# A minibinder at the surface of Legionellales RanGAP

The target was the Ran GTPase-activating protein (RanGAP) from Legionellales.

Target sequence: MRKEIMEKITGNKNGLQVNLAGMKITDDEILEVLETIKRLKPTASMIDLDNNNLSDLGATILSKHLSDFKNIEELSLQFNKVGREGAIELFSLKKVFPNLDILFHGNKIVNVDEMDEIEHLALGDSLRP

Starting binder sequence: SEEKKEYYREKKIKLIKEIKEFLKEADESDDFELLMEKAKELIKELDEFGNEVGDESKNKRVNYLKELVKKEDLKTIKSVLIDFVVFLRRRANE

All structures and binding outcomes here were predicted by computer, and none was measured.

## The contacts of helices 3 and 4

Against the starting design, A92I was predicted to leave binding about the same. On binder helix 4, A92 had only grazed target R128 and P129, and isoleucine found no steady partner, although binder I16 settled against P129. The mutation was not kept.

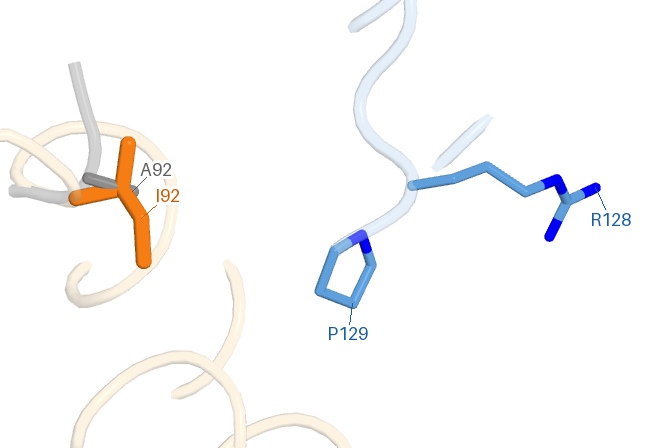
A92I beside target R128 and P129, with the old side chain gray, the new one orange and target residues blue. These views use one predicted model apiece and draw its polar contacts as dashes; the text follows the consensus of the predictions, so the two can differ.

With V53S+V80A, the modelled binder appeared to hold the target less tightly. Binder position 53 had no lasting target contact in either form, while alanine at 80 still rested on target H105. Despite new contacts elsewhere, binder F87 lost its packing against target D101. Neither mutation could be blamed alone, and both were dropped.

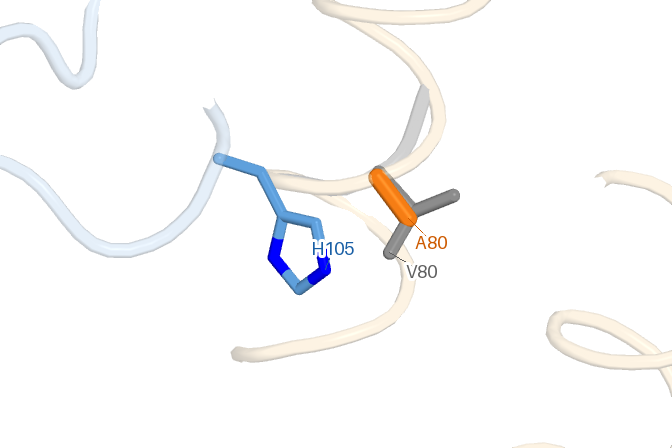
V80A beside target H105.

K60R+R90Q brought no appreciable change in predicted binding. Arginine at binder position 60 preserved the salt bridge to target E74. At 90, glutamine exchanged the arginine's contacts with target N99 for a hydrogen bond to target K94. The starting design remained the best so far.

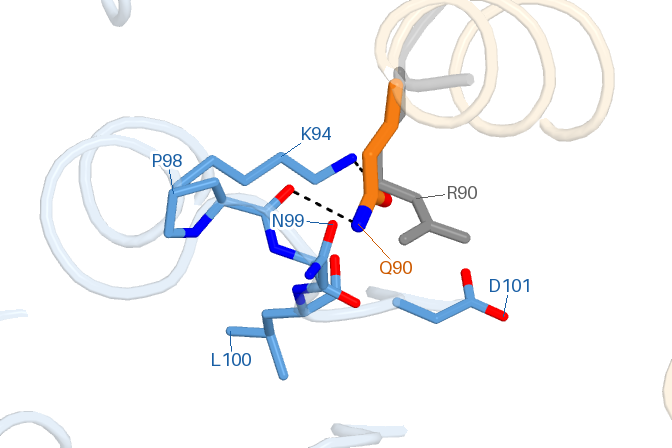
R90Q among target K94, P98, N99, L100 and D101.

Introduced into the binder, V86W severely compromised predicted affinity and was discarded. Valine had nestled against target F91, M115 and E119, whereas the tryptophan variant could not be placed reliably on the target. The indole was probably too large for this partly hydrophobic site.

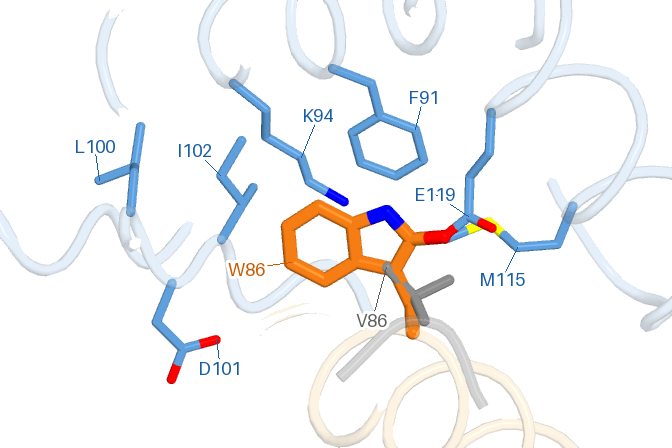
V86W with nearby target residues, including F91, M115 and E119.

Compared with the best design so far, R61K was predicted to make a poorer binder, so arginine stayed. On binder helix 3, R61 had formed a salt bridge with target D101, but lysine merely brushed D101 and L103. Charge alone seemed insufficient, perhaps because the pairing needed arginine's reach and broad guanidinium group.

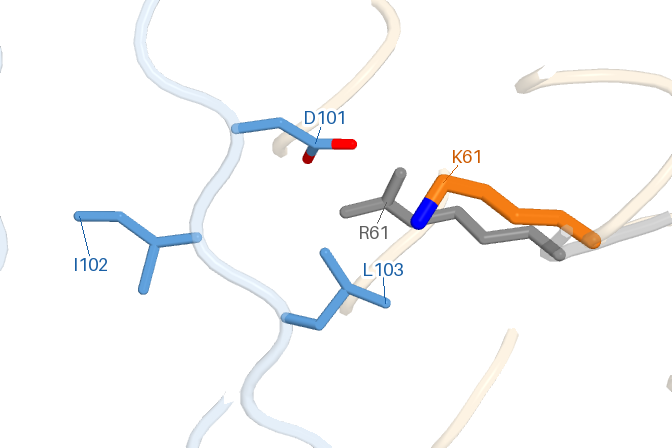
R61K beside target D101, I102 and L103.

## Helix 1 and the C-terminal tip

With E94V, the binder was expected to bind about as tightly as before. Its terminal glutamate had skimmed target N99, and valine made similarly faint contact with target R128. Binder D83 and V86 gained packing against target F104 without evident benefit, and the mutation was left behind.

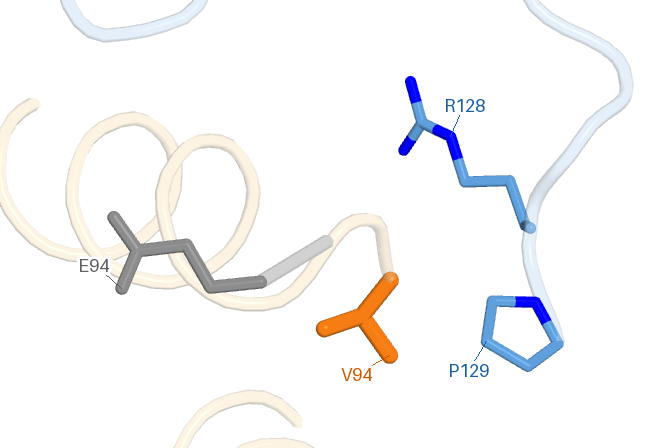
E94V near target R128 and P129, with the old binder laid onto the new pose.

K20F+R61I gave a far worse predicted binder and was rejected. Binder K20 had lain against target V112 and paired with D116, while binder R61 had paired with target D101. No dependable binding arrangement emerged for the variant. Removing two salt bridges was a plausible cause, though the share of each mutation was unknown.

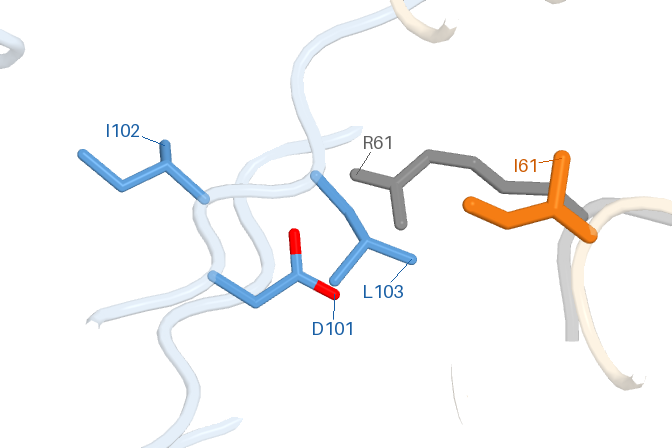
R61I near target D101, I102 and L103, with the variant laid onto the earlier design's pose.

Placed in binder helix 1, K24H improved computed affinity. Lysine had lacked a steady partner, but histidine both packed against target D113 and hydrogen-bonded to it. Binder D83 also gained packing on target F104. The compact polar ring apparently suited this spot better than a flexible charged chain, and K24H was carried forward.

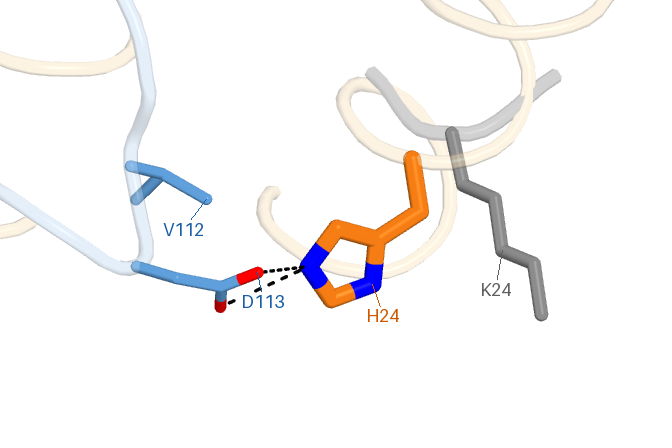
K24H beside target V112 and D113.

Against the design carrying H24, R90Q+E94Q was predicted to make a better binder. Binder R90 had contacted target N99 but held its positive charge close to target K94. Neutral Q90 packed against both and hydrogen-bonded to the target backbone at P98 and L100. Binder Q94 turned a glancing contact with N99 into a hydrogen bond, and binder N93 engaged target R128.

Reduced repulsion and better hydrogen bonding could explain the gain. R90Q had brought no advantage alongside K60R, however, and neither glutamine was tested alone. Both were kept.

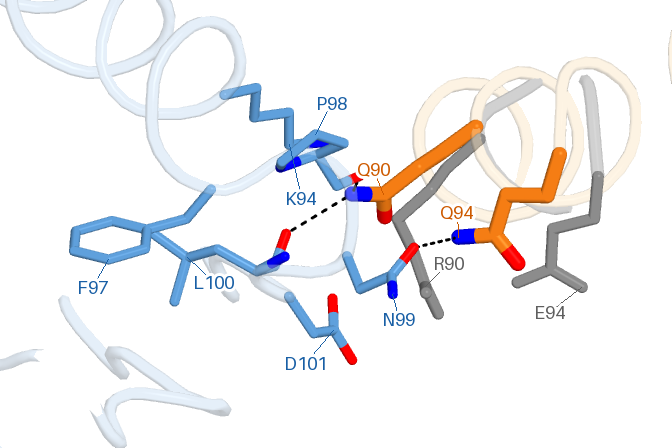
R90Q+E94Q with nearby target residues, including K94, P98, N99 and L100.

## The middle of helix 4

With K60G+D83P, the binder appeared to bind less tightly in the prediction, and the pair was dropped. Glycine removed the salt bridge to target E74. Proline still lay against target F104 and H105 but lost the aspartate's hydrogen bonds to their backbone, and binder Q90 and N93 also shed contacts. Either mutation might have been responsible, through lost polar bonds or a less stable helix.

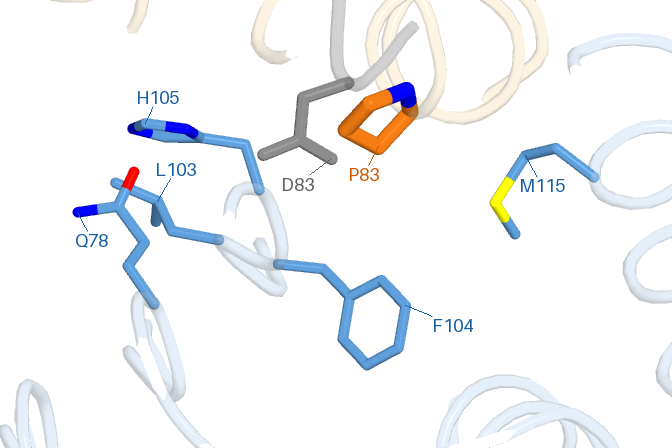
D83P among target Q78, L103, F104, H105 and M115.

V86P made essentially no difference to predicted binding and was not adopted. Proline retained valine's packing against target F91, M115 and E119, although binder V85 slipped from target V112 and binder N93 lost a hydrogen bond. Proline often disrupts helices, but its compact, nonpolar ring seemed an adequate substitute here.

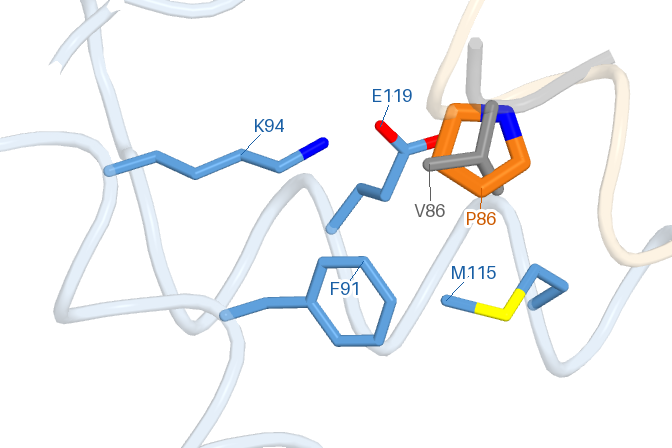
V86P among target F91, K94, M115 and E119.

## Helices 2 and 3 behind the interface

Introduced into binder helix 2, E33D roughly conserved predicted affinity. Neither acid made sustained contact with the target, and the loss of packing between binder N93 and target R128 had no evident cost. Glutamate was retained.

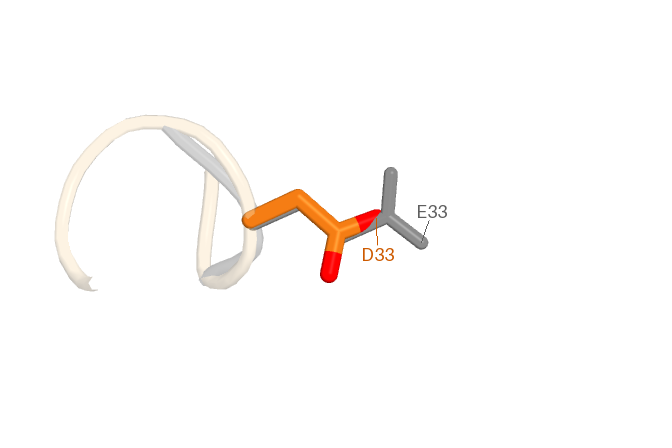
E33D, with no target residue close enough to be drawn.

Relative to the best design so far, K58H was predicted to yield a better binder and was carried forward. Neither lysine nor histidine at this helix 3 position steadily touched the target. Elsewhere, binder S57 gained a hydrogen bond to target D101, and binder V86 gained packing against target F104. The effect may have been indirect, but the contacts did not reveal how it arose.

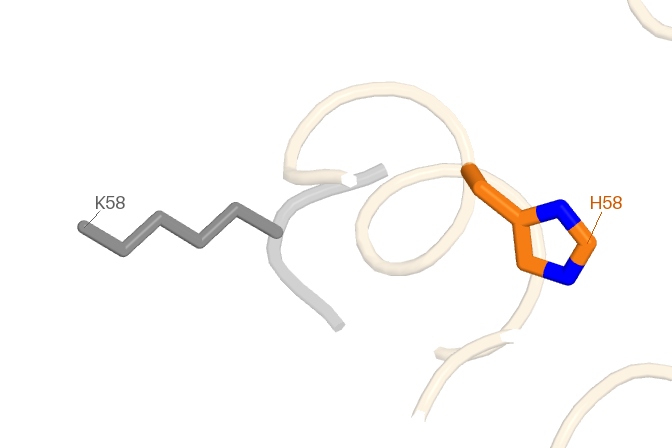
K58H, with the old binder laid onto the new pose and no target residue near enough to be drawn.

## The target surface around M115 and D113

With V86K+Q94D, the modelled binder appeared to bind far less tightly, and both mutations were discarded. Lysine kept valine's contacts with target F91, M115 and E119 and hydrogen-bonded to the I102 backbone, but no longer packed against F104. Binder D94 lost the glutamine's hydrogen bond to target N99. Placing a charge among hydrophobic side chains may have been costly, although this variant could not separate that effect from the loss at the tip.

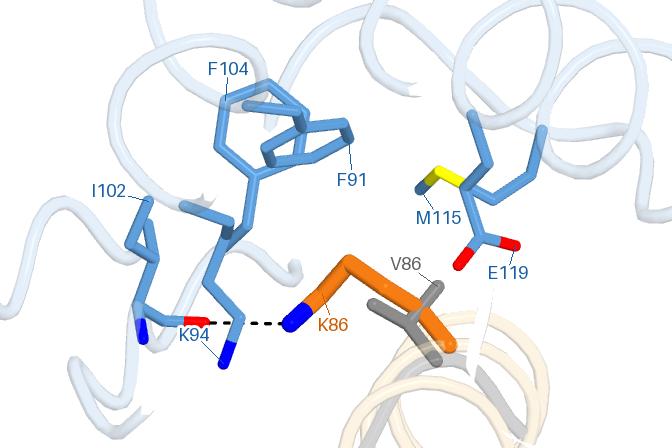
V86K with nearby target residues, including F91, I102, F104, M115 and E119.

I82Y produced a much worse predicted binder and was not kept. Isoleucine had fitted against target V110, N111, V112 and M115, while the tyrosine variant's position on the target was uncertain. The site probably lacked room for a long, rigid aromatic side chain.

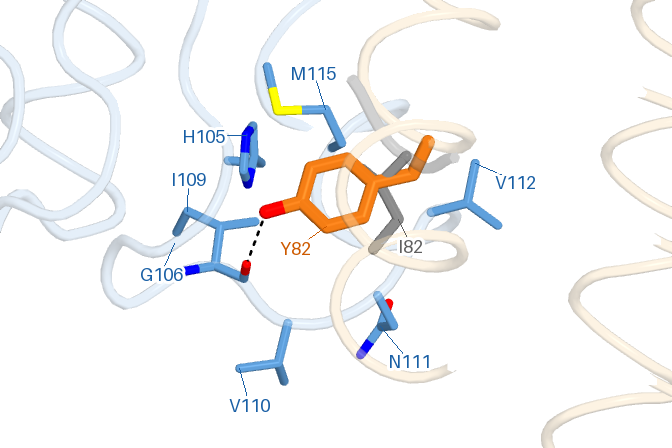
I82Y with nearby target residues, including V110, N111, V112 and M115.

Introduced together, R9F+H24D sharply reduced computed affinity and were rejected. Binder R9 had only brushed target R128, and phenylalanine made no lasting contact. Aspartate at 24 lost the histidine's hydrogen bond and packing with target D113, and binder R89 and Q90 lost hydrogen bonds to the target backbone, though new ones formed elsewhere. Repulsion between the two aspartates was plausible, but R9F could also have contributed.

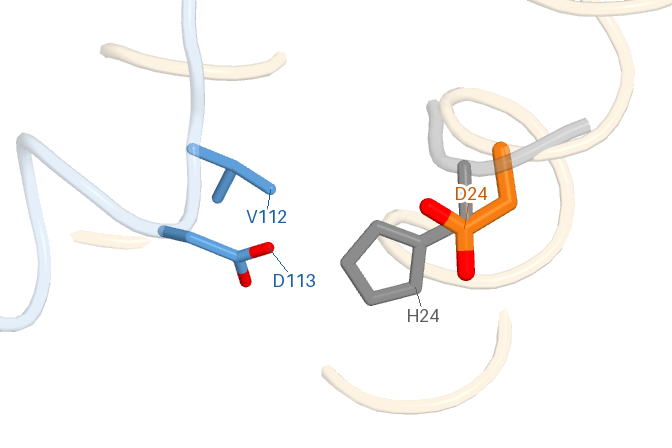
H24D beside target V112 and D113.

Against the best design so far, V86Y was predicted to leave a far poorer binder, so valine stayed. Tyrosine kept all of valine's partners and added target K94. However, binder Q90 lost its hydrogen bonds to the target backbone at P98 and L100, and binder K20 came away from target V112. As with tryptophan, bulk was the likely problem: accommodating the ring seemed to disturb contacts elsewhere.

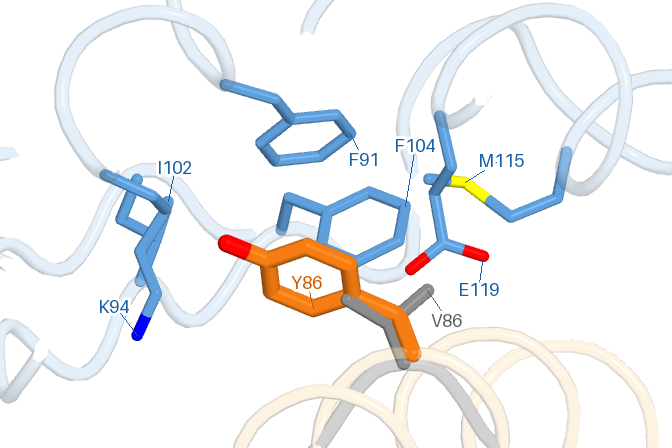
V86Y with nearby target residues, including F91, K94, F104, M115 and E119.

## The interface as a whole

The best design overall carried K24H+K58H+R90Q+E94Q. It was predicted to bind far better than the starting design, and its interface was modelled with confidence.

Final binder sequence: SEEKKEYYREKKIKLIKEIKEFLHEADESDDFELLMEKAKELIKELDEFGNEVGDESHNKRVNYLKELVKKEDLKTIKSVLIDFVVFLRQRANQ

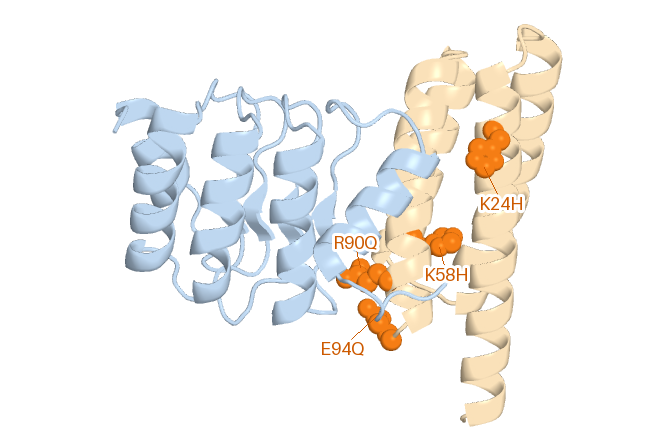
The whole final complex, with the target pale blue, the binder pale orange and side chains that differ from the start shown as orange spheres.

The predictions favored compact, nonpolar side chains in the middle of binder helix 4: isoleucine at 82 against target V110, N111, V112 and M115, and valine at 86 against target F91, F104, M115 and E119. Proline was also tolerated at 86.

Around this core, the favored design retained salt bridges from binder K20, K60 and R61 to target D116, E74 and D101 respectively, and from binder R89 to target D116 and E119. Binder D83 hydrogen-bonded to the target backbone at F104. The predictions also favored histidine at binder position 24, facing target D113, and glutamines together at 90 and 94, along the target loop from P98 to L100. Histidine at binder position 58 helped without steady contact of its own.

The clearest things to avoid, by these predictions, were large aromatic side chains at binder positions 82 and 86, and even the conservative change to lysine at 61. Less certainly, since the mutations came in pairs, they also argued against a charge at 86, an acid at 24, and the removal of the polar contacts made by binder K20, K60 and D83.